# Editing a nanobody against a Blastomyces helical bundle protein

The target is the subtelomeric hrmA-associated cluster protein AFUB-079030/YDR124W-like helical bundle domain-containing protein from Blastomyces.

Target sequence: MSSFLSRTNTDGGEKVTPSEAESKKEVNPDCERNAFYTSKFKSLPSEFLCKITKAHVEVVQWRLGRADPGTRPPWWPESVDYADVDKLSEESRVVVNAHIFSNLRIKGEELEGPFKRMPKIPNECEAVEDLSKIYEKKKSES

Starting nanobody, numbered sequentially along the chain: EVQLVESGGGVVQPGGSLRLSCVASRIDSDLSYMAWYRQTPGNQRDWLATIFFLLGTRYADSVKGRFTVSRDNAKNTVYLQMNSLRPEDTALYYCRDSFGSYWGQGTLVTVSS

Predicted complex (target, then binder):
């Protein structure tokens, strides 16, 4: 309870009243981190985003000892219905990735592992570079 | 869309071995992990094993030490090697992309004396 430094823990679904939101922009490191990753994953091409979402989910499942894909894992973000990555909307894939990078204690080196071994299509060079920067940011947080 | 076809089932005596195959129609993602399940009449499908694309394998306790999953990416195929088979292993066996949305016909394994 007292371990949180959040000053607005009265939000059941959260919300900062309009006047409170307008009068201040309190920087919550968790909110800033989530916004950063959301923006970065949203900018990736759709098919590339799908591929890396599968890779990141695989890393999380492996690390947490989860092996039955038919069961919603406890770490899955609350705002996204559990489904196969191929069936998720583009927006949901962004949410899943931002959640993994913002809220789970998994090192950037681990998340990057499958990406380093992925076959790359020649026309993905810009996306590959963008994703590499995302991993460097994640590694810097540890 | 990935389509998966199971094969290799048959009739075998207790203590015998079989190797099942699961052939994928596409590998463009290559990052989906694959799982094996089995089902007996009147029961839900039981998870048996998962092979992760780049990490490793996990097994249900009921098959640890007897079943082994392997992958041949050049053939788009995942295998289930089943050893020391018992009558209770008699079931319809399915493979599935962990993120796929459908079940195929499966391949029948019968272990009978």
């Amino acid at each position: 309870m007292s371990s949180f430094l959040s000053r607005t823990n009265t939000d059941g679904g959260e919300k900062v009243t309009p006047s409170e939101a307008e009068s201040k922009k309190e920087v919550n490191p968790d909110c800033e981190r989530n916004a950063f990753y959301t923006s970065k994953f949203k900018s990736l091409p759709s098919e590339f985003l799908c591929k890396i979402t599968k890779a990141h989910v695989e890393v999380v499942q492996w690390r947490l000892g989860r092996a039955d894909p038919g069961t919603r894992p406890p770490w899955w973000p609350e705002s996204v219905d559990y489904a196969d990555v191929d069936k998720l909307s583009e927006e949901s894939r962004v949410v899943v990735n931002a959640h993994i990078f913002s809220n789970l204690r998994i090192k950037g080196e681990e998340l990057e592992g499958p990406f380093k071994r992925m076959p790359k299509i020649p026309n993905e060079c810009e996306a590959v570079e963008d994703l590499s920067k995302i991993y460097e940011k994640k590694k810097s947080e540890s | 869309e990935v389509q998966l076809v199971e094969s290799g089932g048959g009739v075998v005596q207790p203590g015998g071995s079989l190797r099942l195959s699961c052939v994928a129609s596409r590998i463009d993602s290559d990052l989906s992990y694959m799982a094996w399940y089995r089902q007996t009449p009147g029961n839900q499908r039981d998870w048996l094993a998962t092979i992760f694309f780049l990490l490793g394998t996990r097994y249900a306790d009921s098959v640890k030490g007897r079943f082994t999953v392997s992958r041949d990416n050049a053939k788009n195929t995942v295998y289930l090697q089943m050893n020391s088979l018992r009558p209770e292993d008699t079931a319809l066996y399915y493979c599935r992309d962990s993120f796929g949305s459908y079940w195929g016909q499966g391949t029948l394994v019968t272990v009978s004396s």

All structures and binding outcomes here are computed predictions, not measurements.

## 1. Mutant G56S

The first template is the starting nanobody, which has no reliable modelled pose, so G56 in its CDR2 loop has no known partner. The predicted outcome of G56S is a loss of binding to the target.

The mutant also lacks a reliable pose. Serine allows fewer backbone conformations than glycine, which may matter here. G56 stays.

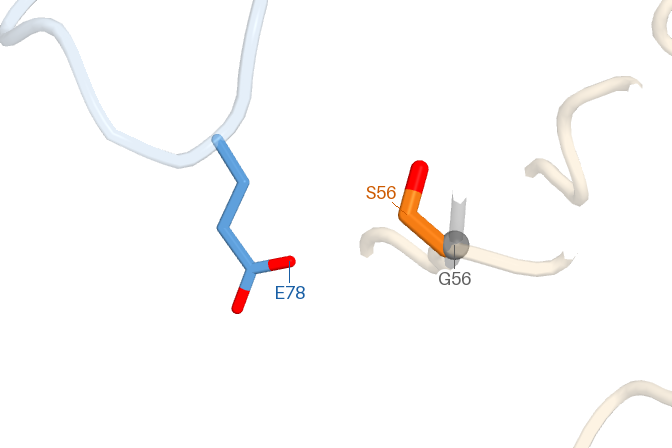
G56S is shown near target E78, with the old side chain gray, the new one orange and target residues blue. Dashes in these pictures mark polar contacts in a single prediction; the text follows the consensus of the predictions, so the two can differ.

## 2. Mutant G100L

Binder G100, in CDR3, likewise has no assignable contacts. G100L, when placed in the template, shifts predicted binding unfavorably.

No dependable pose emerges. Leucine adds hydrophobic bulk to a flexible position, but there are no contacts to show whether that is the cause. The edit is dropped.

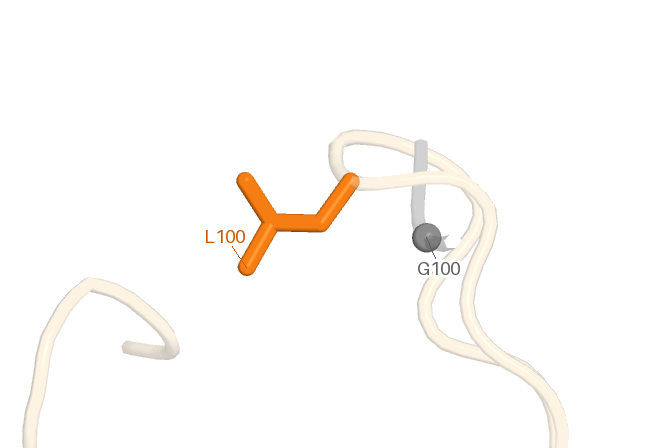
G100L is shown with no target residue close enough to be drawn.

## 3. Mutant A35N

A35N puts a polar amide in place of a methyl group at the end of CDR1, where no target partner is established. The variant is predicted to bind less avidly than the template.

Its placement remains uncertain. The position may prefer a small side chain, and A35 is retained.

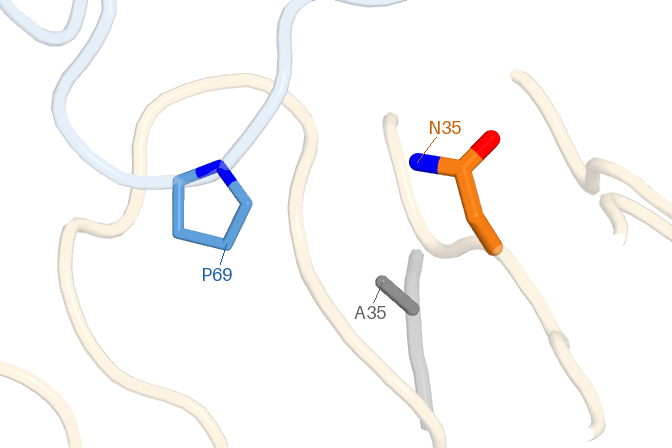
A35N is shown with target P69.

## 4. Mutant Y33K

Binder Y33 is a CDR1 aromatic, as yet without defined contacts. The computed outcome of Y33K is a loss of binding.

The model still cannot settle on a pose. A flexible, charged chain may be a poor substitute for a flat ring, and the template keeps its tyrosine.

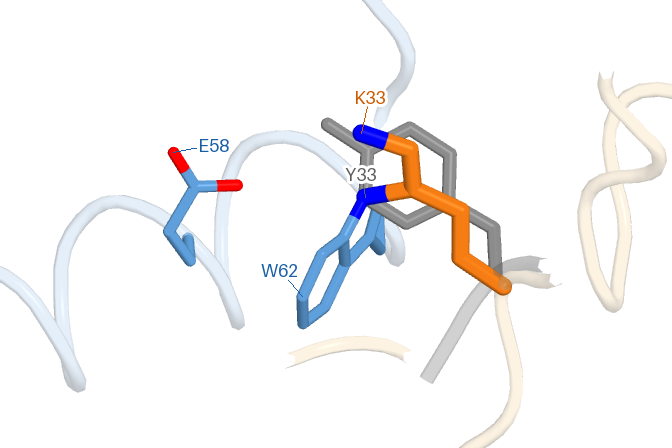
Y33K is shown with target E58 and W62.

## 5. Mutant L55N, F99V

These edits make L55 in CDR2 polar and shrink F99 in CDR3, neither of which has a known partner. Together they shift predicted binding unfavorably.

The complex remains poorly defined. Both edits remove hydrophobic surface, but their effects cannot be separated, and neither is kept.

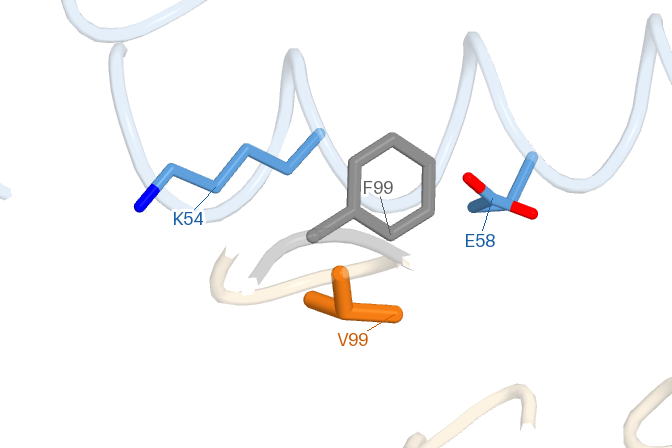
F99V, one of the paired edits, is shown with target K54 and E58.

## 6. Mutant F99Y

F99Y adds a hydroxyl to the same CDR3 ring, still without assigned contacts. The variant is expected to bind more avidly than the template.

A pose now emerges in which Y99 rests against target A83 and D84. Tyrosine preserves the aromatic surface and can also form hydrogen bonds, which plausibly suits this polar region. The mutant becomes the template.

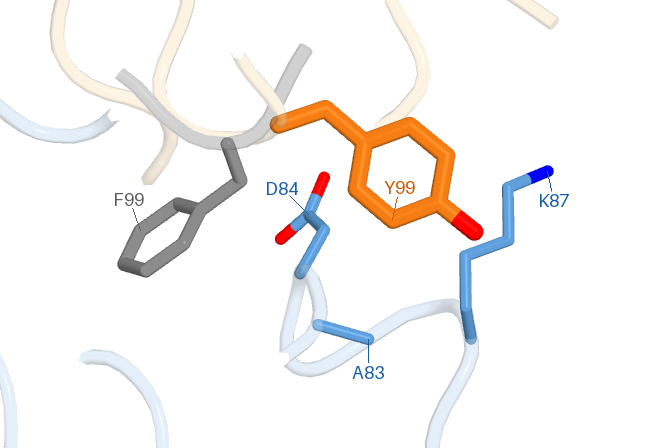
F99Y is shown with target A83, D84 and K87.

## 7. Mutant S29F, S98N

Binder S29, in CDR1, makes no persistent contact, while S98, in CDR3, grazes target loop residues P69 and D84. The predicted outcome of S29F with S98N is a large gain in binding.

F29 also has no lasting partner, and N98 adds only a light touch on target Y82. Elsewhere, binder D28 forms a salt bridge with target K54, and binder F53 packs against the helix at K54 and E58. The benefit may therefore be indirect, through loop positioning. Neither edit can be credited alone, and both are carried forward.

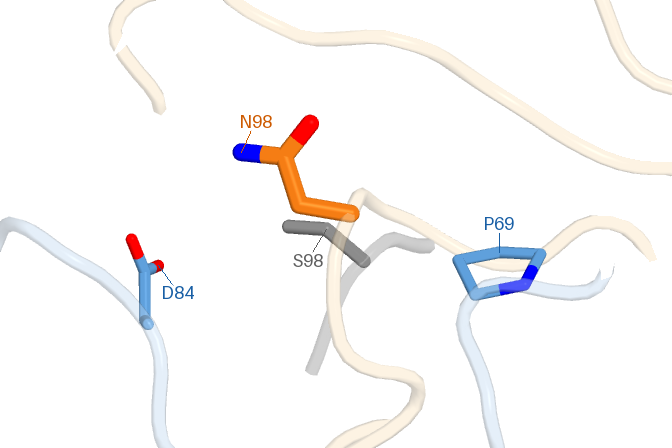
S98N, one of the paired edits, is shown with target P69 and D84.

## 8. Mutant Y33L, T50E

Binder Y33 now hydrogen-bonds to target Q61 and lies against Q61 and P69. T50, in CDR2, contacts target A67 and hydrogen-bonds to its backbone. Y33L and T50E, when placed in the template, shift predicted binding very unfavorably.

The reliable pose disappears. Leucine lacks the ring and hydroxyl, while glutamate may bring a negative charge near target D68. Either could be responsible, and both edits are discarded.

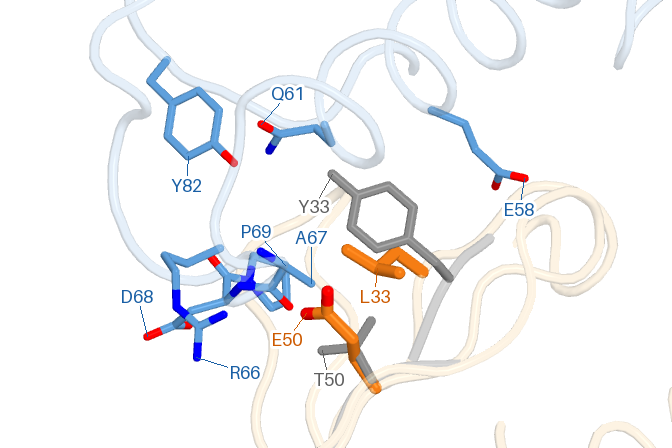
Y33L and T50E are shown with target E58, Q61, R66, A67, D68, P69 and Y82.

## 9. Mutant T50I

T50I alters only the threonine bonded to the backbone of target A67. The variant is predicted to bind far less avidly than the template.

I50 packs against target P69, and the A67 contacts are gone. Isoleucine is branched like threonine but is larger and has no hydroxyl. A small polar residue seems to suit this exposed loop backbone, consistent with the result for the mutant containing T50E. T50 stays.

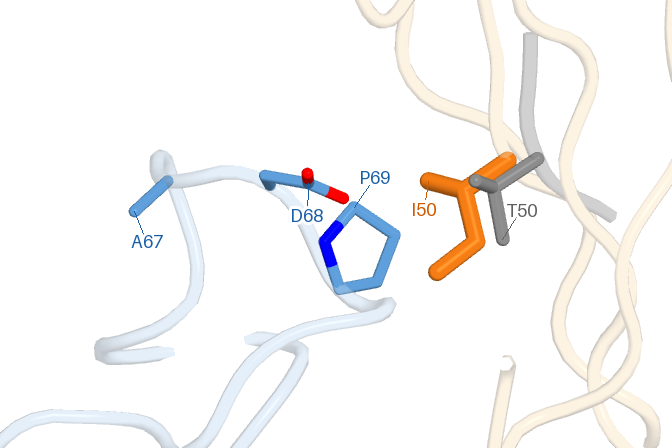
T50I is shown with target A67, D68 and P69.

## 10. Mutant S101G

Binder S101, in CDR3, has no consistent contact with the target. The computed outcome of S101G is a gain in binding.

The pose shifts, and G101 only brushes target D84 and K87. Binder R96 gains a salt bridge with target D84, while binder N98 and Y99 pack against target P69 and K54, respectively. Binder L31 loses its contacts with target K51, K54 and M118. Glycine probably lets CDR3 adopt a closer-fitting shape that outweighs this loss. The mutant becomes the template.

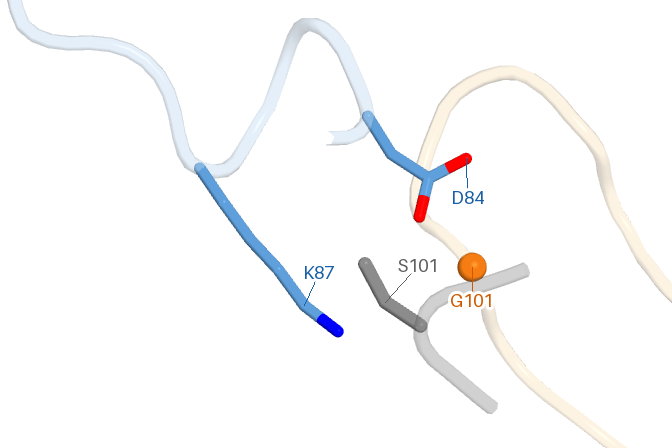
S101G is shown with target D84 and K87.

## 11. Mutant Y33F

In the shifted pose, binder Y33 lies against target E58, Q61 and P69. Removing its hydroxyl by Y33F shifts predicted binding very unfavorably.

F33 touches the same residues. Binder T50 even regains contact with target A67, and the backbone of binder L54 gains a hydrogen bond to target E58. The contacts thus do not explain the result. Since the mutants with lysine and leucine here also fare worse, the position may need ring and hydroxyl together. Y33 is retained.

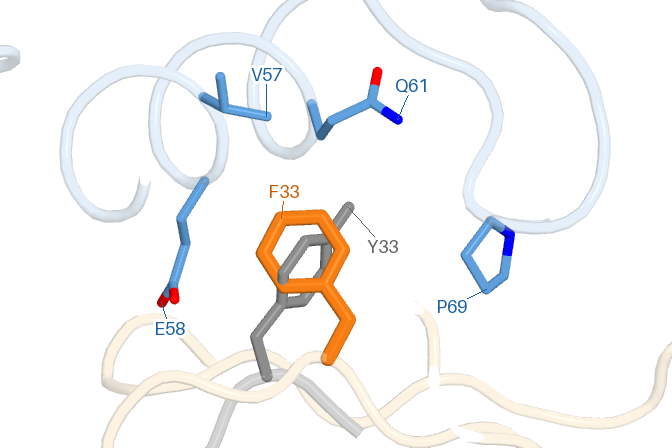
Y33F is shown with target V57, E58, Q61 and P69.

## 12. Mutant G100Y, G101N

Both CDR3 glycines lightly touch target D84 and K87, and G100 also skims D86. The G100Y, G101N variant is expected to bind far less avidly than the template.

It has no dependable pose. The added side chains may crowd the target or stiffen the loop, though the share of each edit is unknown. Both glycines remain.

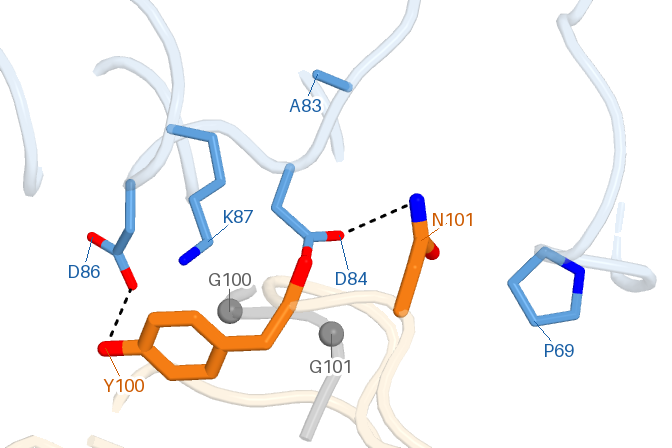
G100Y and G101N are shown with target P69, A83, D84, D86 and K87.

## 13. Mutant L31I

Binder L31, in CDR1, has had no stable target contact since the pose shifted. The predicted outcome of L31I is a gain in binding.

I31 has none either, so direct contact offers no explanation. Branching closer to the backbone might steady CDR1. The edit joins the template.

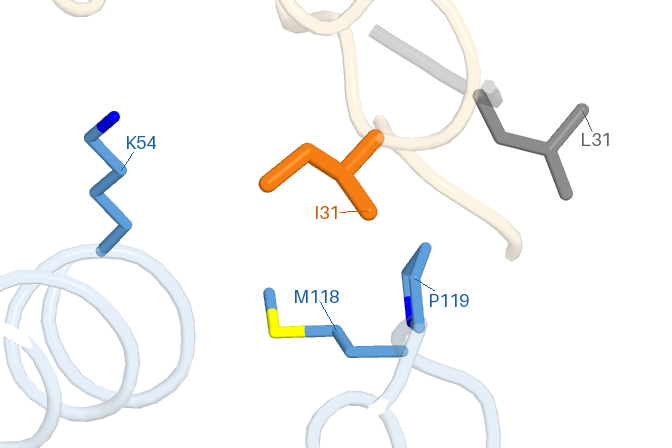
L31I is shown with target K54, M118 and P119.

## 14. Mutant G100N

The backbone of binder G100 now hydrogen-bonds to target K87. G100N, when placed in the template, shifts predicted binding very unfavorably.

N100 bonds to target K54 instead, and binder Y99 loses its backbone hydrogen bonds with target V85 and D86. An unfavorable approach between binder D97 and target D86 also disappears, evidently without compensating. Glycine probably permits the close backbone pairing, in keeping with the poorer results for mutants carrying leucine or tyrosine here. G100 stays.

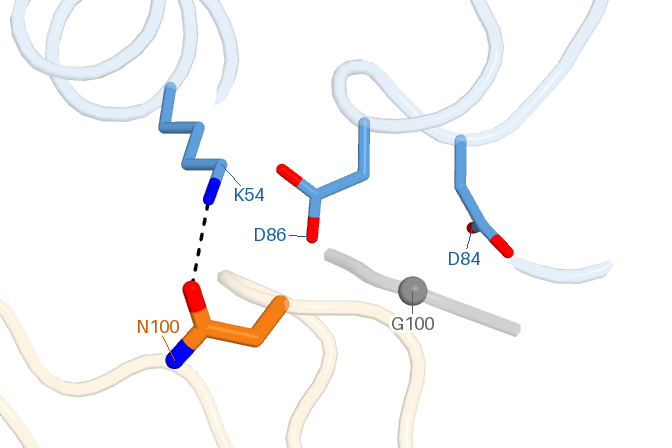
G100N is shown with target K54, D84 and D86.

## 15. Mutant L54F

Binder L54, in CDR2, rests against target R117. The L54F variant is predicted to bind about as well as the template.

F54 packs against target P114 and M118 instead, and binder F53 loses contact with R117. The larger ring appears to trade one patch of packing for another. The edit is not adopted.

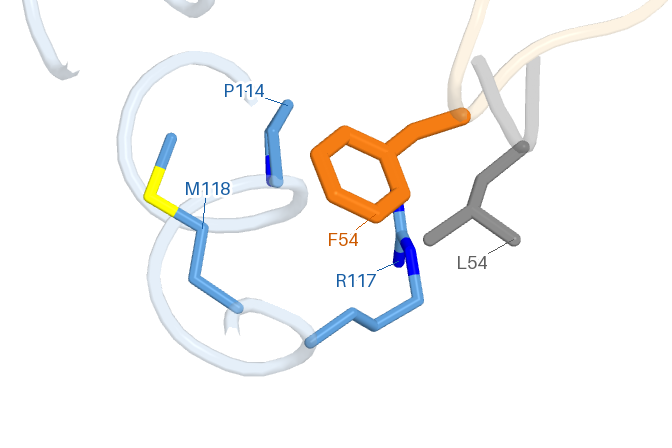
L54F is shown with target P114, R117 and M118.

## The final design

The best design is mutant 13, which carries S29F, L31I, S98N, F99Y and S101G. It has a confidently modelled interface and is predicted to bind far better than the starting nanobody.

Final sequence: EVQLVESGGGVVQPGGSLRLSCVASRIDFDISYMAWYRQTPGNQRDWLATIFFLLGTRYADSVKGRFTVSRDNAKNTVYLQMNSLRPEDTALYYCRDNYGGYWGQGTLVTVSS

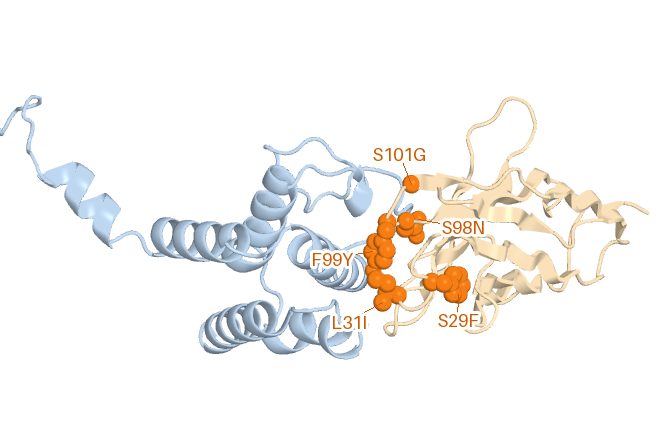
The final complex is shown with the target pale blue, the binder pale orange and the side chains that differ from the start as orange spheres.

## What the predictions favor

The predictions favor aromatic and hydrophobic cover for the target helix bearing E58, V59, Q61 and W62, supplied by binder Y33, F52 and L55, with R58 bonding to the backbone of W62. Binder F53 and L54 cover the patch around target P114 and R117, and position 54 accepts leucine or phenylalanine. Framework residues Y37 and W47 meet the target loop from A67 to G70, though these were never varied.

In CDR3, the favored arrangement pairs binder R96 with target D84 and sets N98 against P69. Binder Y99 packs on target K54, hydrogen-bonds to E58 and pairs its backbone with V85 and D86. Glycines at 100 and 101 appear to allow this close approach, with G100 bonding to target K87.

The predictions argue against adding a side chain at binder position 100, replacing Y33 even with phenylalanine, or exchanging T50 for a larger residue such as isoleucine. They also favor I31, a reminder that a residue with no lasting target contact can still matter.